# Editing a minibinder against an acylphosphatase

Target, an acylphosphatase from Methanomicrobia: MPTFISFQLKYSAYMKRLTLIVSGDVQRAGYRDRVIELGRNLGLSGYASNLADGRVRVVAEGKEEKLELLREYADIRNALINVERIESSFSEATGEFSGFFKLVSEGETDERR

Starting minibinder, 82 residues: QEEAEEEAAEEIDDDDIPYLAAVFRTLNQEALEYISNGREMTKEDIKEVLKKLGEQLLADGVSEEQVKRIIKFAAKFFLKNQ

Co-folded model of the target and the binder:
Amino acid sequence: MPTFISFQLKYSAYMKRLTLIVSGDVQRAGYRDRVIELGRNLGLSGYASNLADGRVRVVAEGKEEKLELLREYADIRNALINVERIESSFSEATGEFSGFFKLVSEGETDERR
Amino acid sequence: QEEAEEEAAEEIDDDDIPYLAAVFRTLNQEALEYISNGREMTKEDIKEVLKKLGEQLLADGVSEEQVKRIIKFAAKFFLKNQ
């Protein structure tokens, strides 16, 4: 049981978690990299991952207004990226992330720790 | 941890966020309209939209300093990979 979580009680007072599920032609042309770069520039933490069904999951933690800006940017449109739908939700931040990274999704195992 | 000190001219302020969100939304809506017409926005198209948005923000009373900061930040993410 990680003791790290037991002292992070105040994160939910001003930090939130945004979860995005992004549908469309989104698993190529650097979509995850674009989202990650903005997230890093905003001081957010979390990950972006390709899902087996062709969608992208973005999980980001930080100040709510910065998370909302990331959500606006995530609706990227160009010849190679066509976002059709974004499902989004806010929840309590856990403080478990220490950066913003691309996460391997296909064939992943339960090696999470 | 991540409350980075405001260093470069690119560093945004909390007060910038609502304007940046509107700017990002407008750019994405414009890009969608171009794609629906079988085209992609060029860098020149993006710059023109940003110029008009900056002029609108000035007309709405946003300080020149804040407008420059907002537009420069938005340009960073929308002109990077056209």
């Amino acid at each position: 049981m990680p003791t790290f979580i037991s002292f992070q009680l105040k994160y939910s007072a001003y930090m939130k978690r945004l979860t995005l599920i992004v549908s469309g032609d989104v698993q190529r042309a650097g979509y995850r990299d674009r989202v990650i770069e903005l997230g890093r520039n905003l001081g957010l933490s979390g990950y972006a991952s390709n899902l087996a069904d062709g969608r992208v999951r973005v999980v980001a933690e930080g100040k709510e207004e910065k998370l909302e800006l990331l959500r606006e940017y995530a609706d990227i449109r160009n010849a190679l990226i066509n976002v059709e739908r974004i499902e989004s939700s806010f929840s309590e931040a856990t403080g478990e992330f220490s950066g913003f990274f691309k996460l391997v999704s296909e064939g992943e195992t339960d090696e999470r720790r | 941890q991540e409350e980075a000190e405001e260093e470069a001219a690119e560093e945004i302020d909390d007060d910038d966020i609502p304007y940046l969100a509107a700017v990002f939304r407008t750019l994405n809506q414009e890009a969608l309209e171009y794609i629906s017409n079988g085209r992609e926005m060029t860098k020149e198209d993006i710059k023109e939209v940003l110029k008009k948005l900056g002029e609108q923000l000035l007309a709405d009373g946003v300080s020149e300093e804040q407008v420059k900061r907002i537009i420069k930040f938005a340009a960073k993410f929308f002109l990077k990979n056209q």

The target site includes two helical stretches, Asp33 to Leu42 and Glu65 to Tyr73, and the loop from Asp75 to Ala79. Nonpolar Leu38, Leu42 and Leu69 lie among charged residues such as Arg34, Glu37, Glu68, Glu72 and Arg77. The binder faces them mainly with helices 1 and 3.

Every structure and binding verdict here comes from computation, not experiment. Edits always change the binder, and each mutant is built from and compared with the incumbent, the best design so far.

## p.Phe24Leu

Problem: What does p.Phe24Leu do in helix 1?

Solution: The predicted effect is strongly negative. Phe24 rests against target Leu38, Leu69 and Tyr73, while the mutant has no reliable placement. Leucine probably fills this nonpolar patch too poorly.

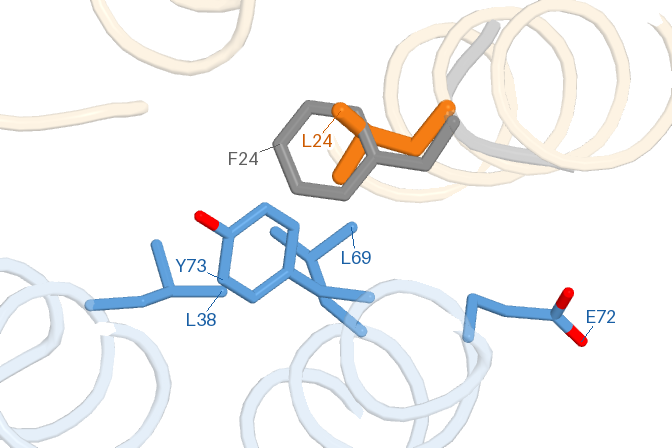
p.Phe24Leu on the earlier pose near Leu38, Leu69, Glu72 and Tyr73, with the old side chain gray, the new orange and target residues blue. Each close-up shows one of several predicted models, with close polar atoms joined by dashes; the description keeps to bonds found in a majority of the models.

## p.Phe78Leu

Problem: How does p.Phe78Leu fare in helix 3?

Solution: It is predicted to be harmful. Phe78 leans on target Tyr73, and leucine keeps no lasting contact, which may explain the loss.

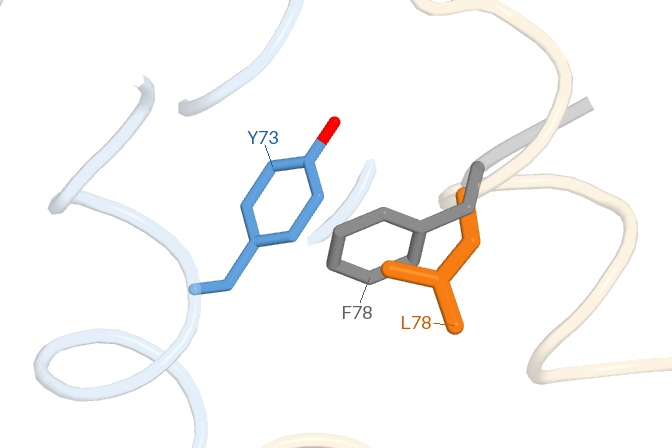
p.Phe78Leu beside target Tyr73.

## p.Glu2Gln, p.Arg25His, p.Phe73Ile

Problem: What follows from combining p.Glu2Gln, p.Arg25His and p.Phe73Ile?

Solution: A large negative effect is predicted, and the docking becomes uncertain. Binder Glu2 has no stable contact, but Arg25 forms a salt bridge with target Glu72, and Phe73 covers target Leu38, Asn41 and Leu42. Either loss could matter.

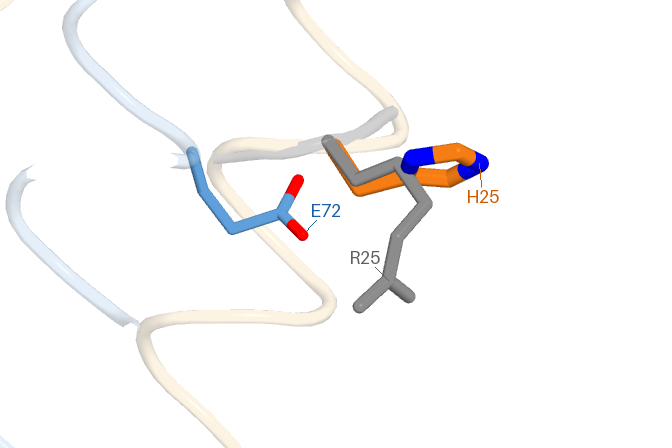
p.Arg25His on the earlier pose, by target Glu72.

## p.Asp14Asn, p.Leu20Tyr, p.Leu32Asp

Problem: How does helix 1 take p.Asp14Asn, p.Leu20Tyr and p.Leu32Asp?

Solution: The predicted effect is negative. Asn14 gives up the salt bridge to target Lys63 and only grazes Lys66. Tyr20 keeps contact with target Leu69, and Asp32 gains a salt bridge to target Arg77. No edit can be blamed individually.

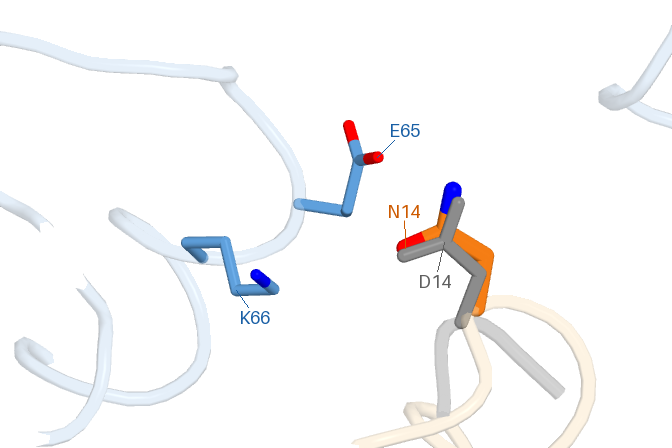
p.Asp14Asn near target Glu65 and Lys66, with the old binder laid onto the new pose.

## p.Ala21Glu

Problem: What happens with p.Ala21Glu in helix 1?

Solution: This mutant is predicted to be very harmful. Ala21 just brushes target Leu69 and Glu72; with glutamate, no dependable complex emerges. Repulsion from the surrounding target glutamates is a likely cause.

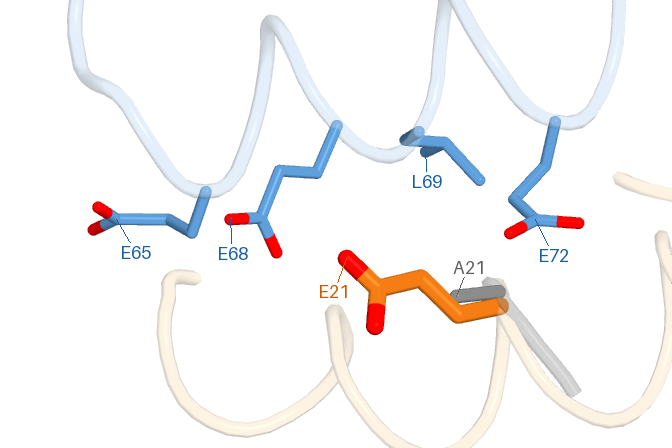
p.Ala21Glu on the earlier pose, among target Glu65, Glu68, Leu69 and Glu72.

## p.Phe77Arg

Problem: What does p.Phe77Arg do in helix 3?

Solution: Its predicted effect is strongly negative, leaving the placement unresolved. Phe77 nestles among target Glu37, Leu38, Asn41 and Tyr73, and its backbone hydrogen-bonds to Tyr73. A long, charged side chain may not fit there.

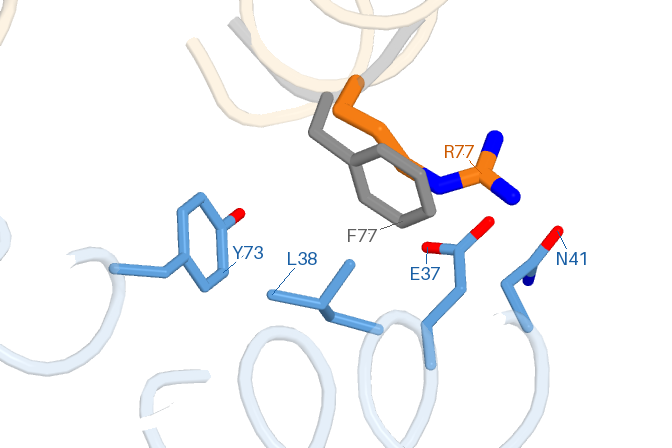
p.Phe77Arg on the earlier pose, among target Glu37, Leu38, Asn41 and Tyr73.

## p.Asp13Glu

Problem: What comes of p.Asp13Glu in a binder loop?

Solution: The edit is predicted to be helpful and joins the incumbent. Neither residue steadily touches the target. Binder Asn28 gains a hydrogen bond to target Tyr73's backbone, but local contacts do not explain the improvement.

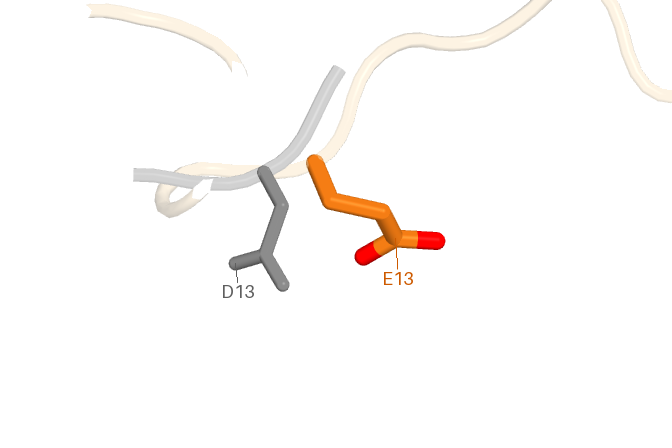
p.Asp13Glu, with no target residue near enough to draw.

## p.Asp14Ala, p.Phe73Glu, p.Phe77Tyr

Problem: How do p.Asp14Ala, p.Phe73Glu and p.Phe77Tyr fare together?

Solution: They are predicted to be very harmful, with no trustworthy pose. The mutant removes Asp14's salt bridges to target Lys63 and Lys66, puts a charge where Phe73 meets target Leu38, and adds a hydroxyl to the enclosed Phe77. Any could contribute.

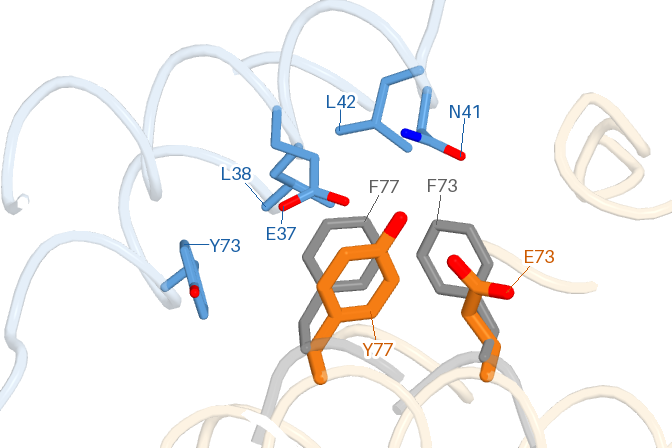
p.Phe77Tyr and p.Phe73Glu on the earlier pose, near target Glu37, Leu38, Asn41, Leu42 and Tyr73.

## p.Phe77Trp

Problem: What is the effect of p.Phe77Trp?

Solution: The prediction is sharply negative, and the binder finds no convincing position. Tryptophan keeps the aromatic character but is probably too bulky for Phe77's place between target Leu38 and Tyr73.

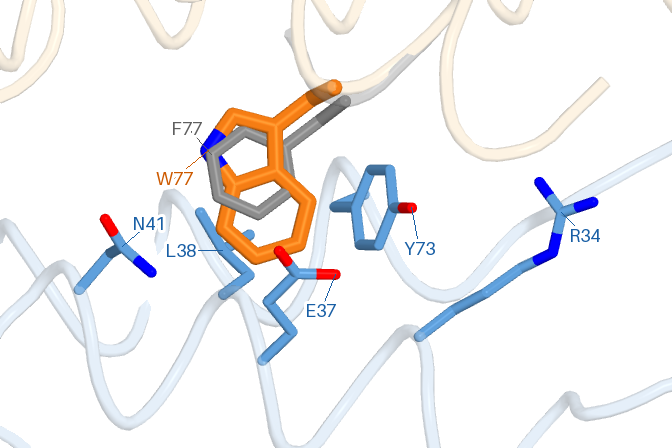
p.Phe77Trp on the earlier pose, near target Arg34, Glu37, Leu38, Asn41 and Tyr73.

## p.Ala21Lys

Problem: What happens with p.Ala21Lys?

Solution: The predicted effect is positive, and the edit is kept. Where alanine hardly reaches, lysine lies along target Glu68, Leu69 and Glu72 and forms a salt bridge with Glu68. Binder Phe73 also regains target Leu42. Given the glutamate result, this acidic patch appears to favor positive charge.

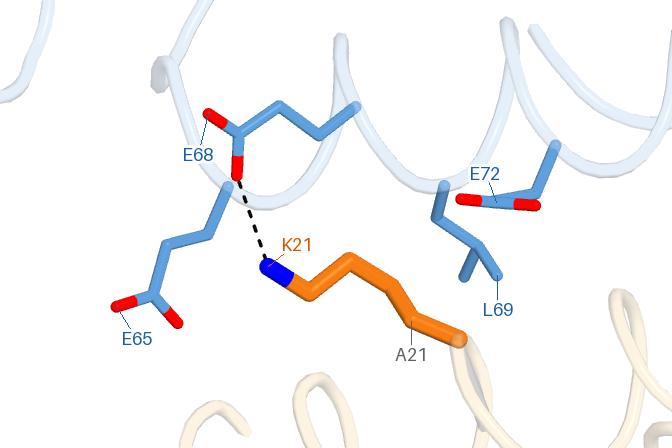
p.Ala21Lys among target Glu65, Glu68, Leu69 and Glu72.

## p.Asn81Tyr

Problem: What does p.Asn81Tyr do near the binder's C-terminus?

Solution: It is predicted to be neutral and is not adopted. Asn81 skims target Arg34, whereas tyrosine lies against it and hydrogen-bonds to target Glu37. The added contacts bring no clear benefit.

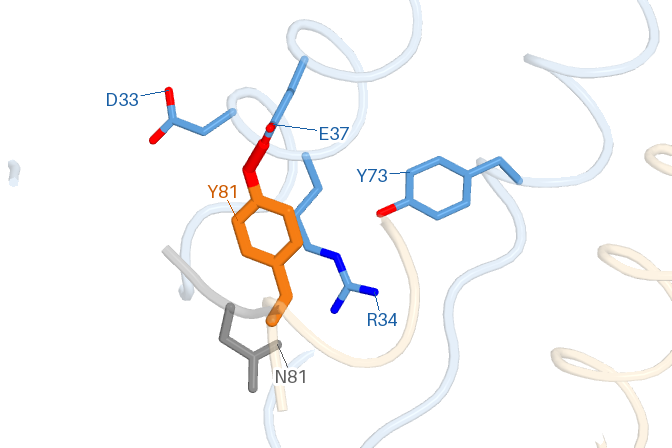
p.Asn81Tyr near target Asp33, Arg34, Glu37 and Tyr73.

## p.Leu32Ala, p.Glu40Ser, p.Asn81Tyr

Problem: What if p.Leu32Ala and p.Glu40Ser accompany p.Asn81Tyr?

Solution: The trio is predicted to be helpful and carries forward. Ala32 still meets target Arg77, though binder Ile35 loses that contact. Ser40 stays against target Asn78 and Ala79 without glutamate's hydrogen bond to the Ala79 backbone. Tyr81 again engages target Arg34 and Glu37. Since tyrosine alone is neutral, the gain seems to need at least one smaller side chain, though the contacts do not show why.

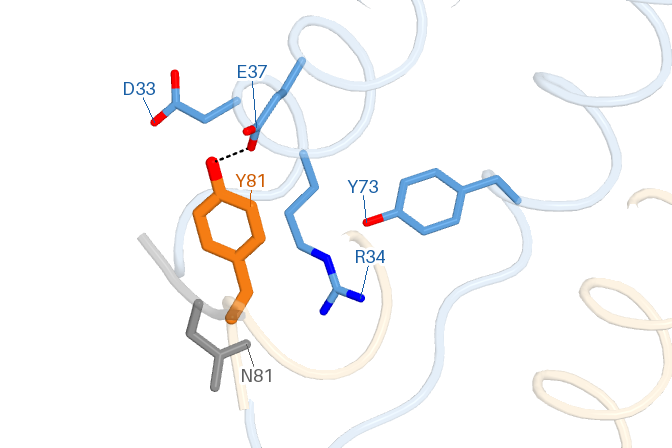
p.Asn81Tyr in this mutant, near target Asp33, Arg34, Glu37 and Tyr73.

## p.Asp14Glu, p.Arg25Asn, p.Ala32Leu

Problem: What results from p.Asp14Glu, p.Arg25Asn and p.Ala32Leu?

Solution: The predicted effect is strongly negative, and the pose is in doubt. The mutant lengthens an acid near target Glu65, removes the salt bridge to target Glu72 and restores bulk beside target Arg77. Losing Arg25 is a plausible but unisolated cause.

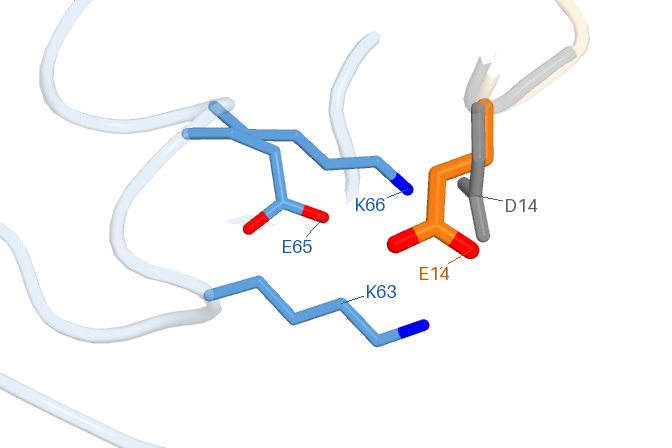
p.Asp14Glu on the earlier pose, near target Lys63, Glu65 and Lys66.

## p.Phe78Ile

Problem: How does p.Phe78Ile fare?

Solution: It is predicted to be harmless, and the incumbent stays. Isoleucine preserves the contact with target Tyr73 that leucine lost in an earlier design, so a ring seems unnecessary. Elsewhere, contacts with target Lys66, Glu72 and Arg77 appear as some with Leu38, Asn41 and Leu42 disappear.

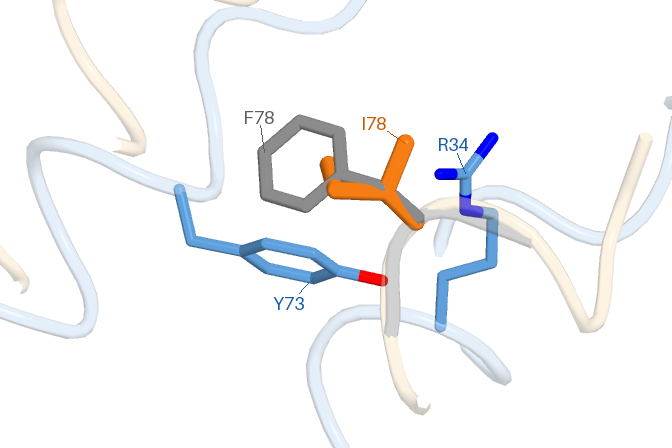
p.Phe78Ile near target Arg34 and Tyr73.

## p.Ile35Val

Problem: What does p.Ile35Val do in helix 1?

Solution: The predicted effect is negligible, so Ile35 remains. Isoleucine lightly touches target Arg77 and Asn78, while valine settles against Arg77. This position seems to accept either branched side chain.

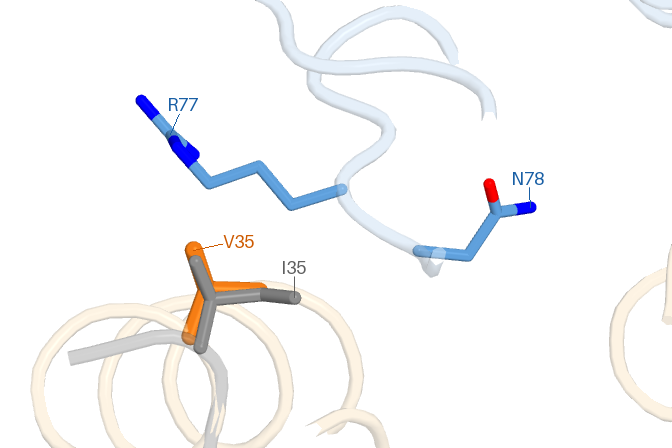
p.Ile35Val near target Arg77 and Asn78.

## p.Phe77Ala

Problem: What is the effect of p.Phe77Ala?

Solution: It is predicted to be harmless, without displacing the incumbent. Alanine keeps the contact and backbone hydrogen bond with target Tyr73 but leaves Glu37, Leu38 and Asn41. The pose shifts, and binder Lys76 loses its hydrogen bond to Asn41. The position apparently tolerates an empty space better than extra bulk or charge.

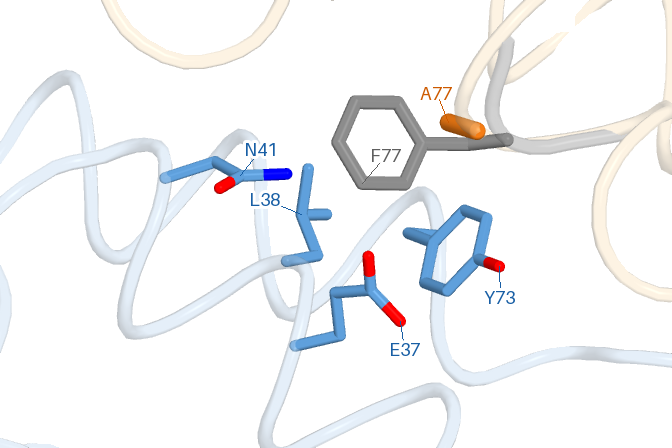
p.Phe77Ala near target Glu37, Leu38, Asn41 and Tyr73.

## p.Lys21Asn

Problem: What happens with p.Lys21Asn?

Solution: A negative effect is predicted, so Lys21 stays. Short, neutral asparagine loses the salt bridge and only grazes target Glu68, Leu69 and Glu72. A new hydrogen bond from binder Ser40 to target Ala79's backbone apparently cannot compensate.

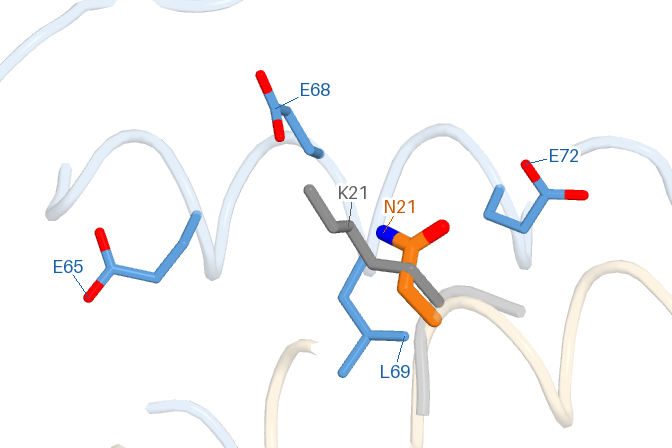
p.Lys21Asn among target Glu65, Glu68, Leu69 and Glu72.

## The resulting design

The best design carries p.Asp13Glu, p.Ala21Lys, p.Leu32Ala, p.Glu40Ser and p.Asn81Tyr. It is predicted to be far better than the start, with a confidently modelled interface.

Final sequence: QEEAEEEAAEEIEDDDIPYLKAVFRTLNQEAAEYISNGRSMTKEDIKEVLKKLGEQLLADGVSEEQVKRIIKFAAKFFLKYQ

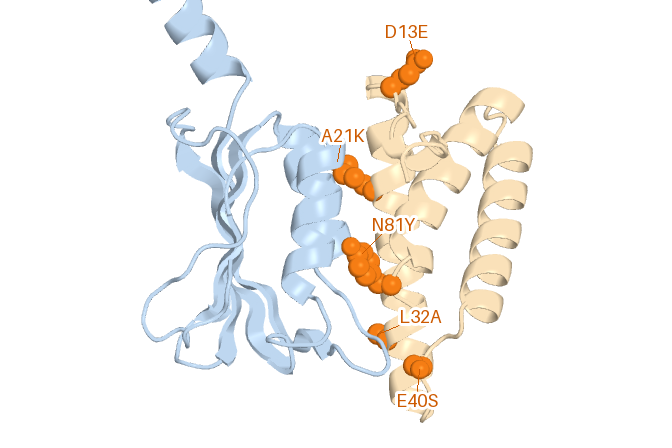
The final complex, with the target pale blue, the binder pale orange and side chains differing from the start as orange spheres.

## What this target wants

The predictions favor a nonpolar core against target Leu38, Leu42, Leu69 and Tyr73. Binder position 24 prefers phenylalanine to leucine, and 78 takes phenylalanine or isoleucine. Position 77 accepts phenylalanine or, with a shifted pose, alanine. Binder Leu20 and Phe73 also belong to this core but are never changed alone.

Around it, the models favor long, positive side chains facing target glutamates. Lys21 at Glu68 has the clearest support, while Arg25 at Glu72 and Lys80 at Glu37 follow the same pattern. Binder Asn28 hydrogen-bonds to the target backbone, and small residues at 32 and 40 are favored in combination with Tyr81.

The predictions discourage glutamate or asparagine at 21, arginine or tryptophan at 77, and leucine at 24 or 78. Replacing binder Asp14, Arg25 or Phe73 also looks risky, although that evidence comes only from combined edits.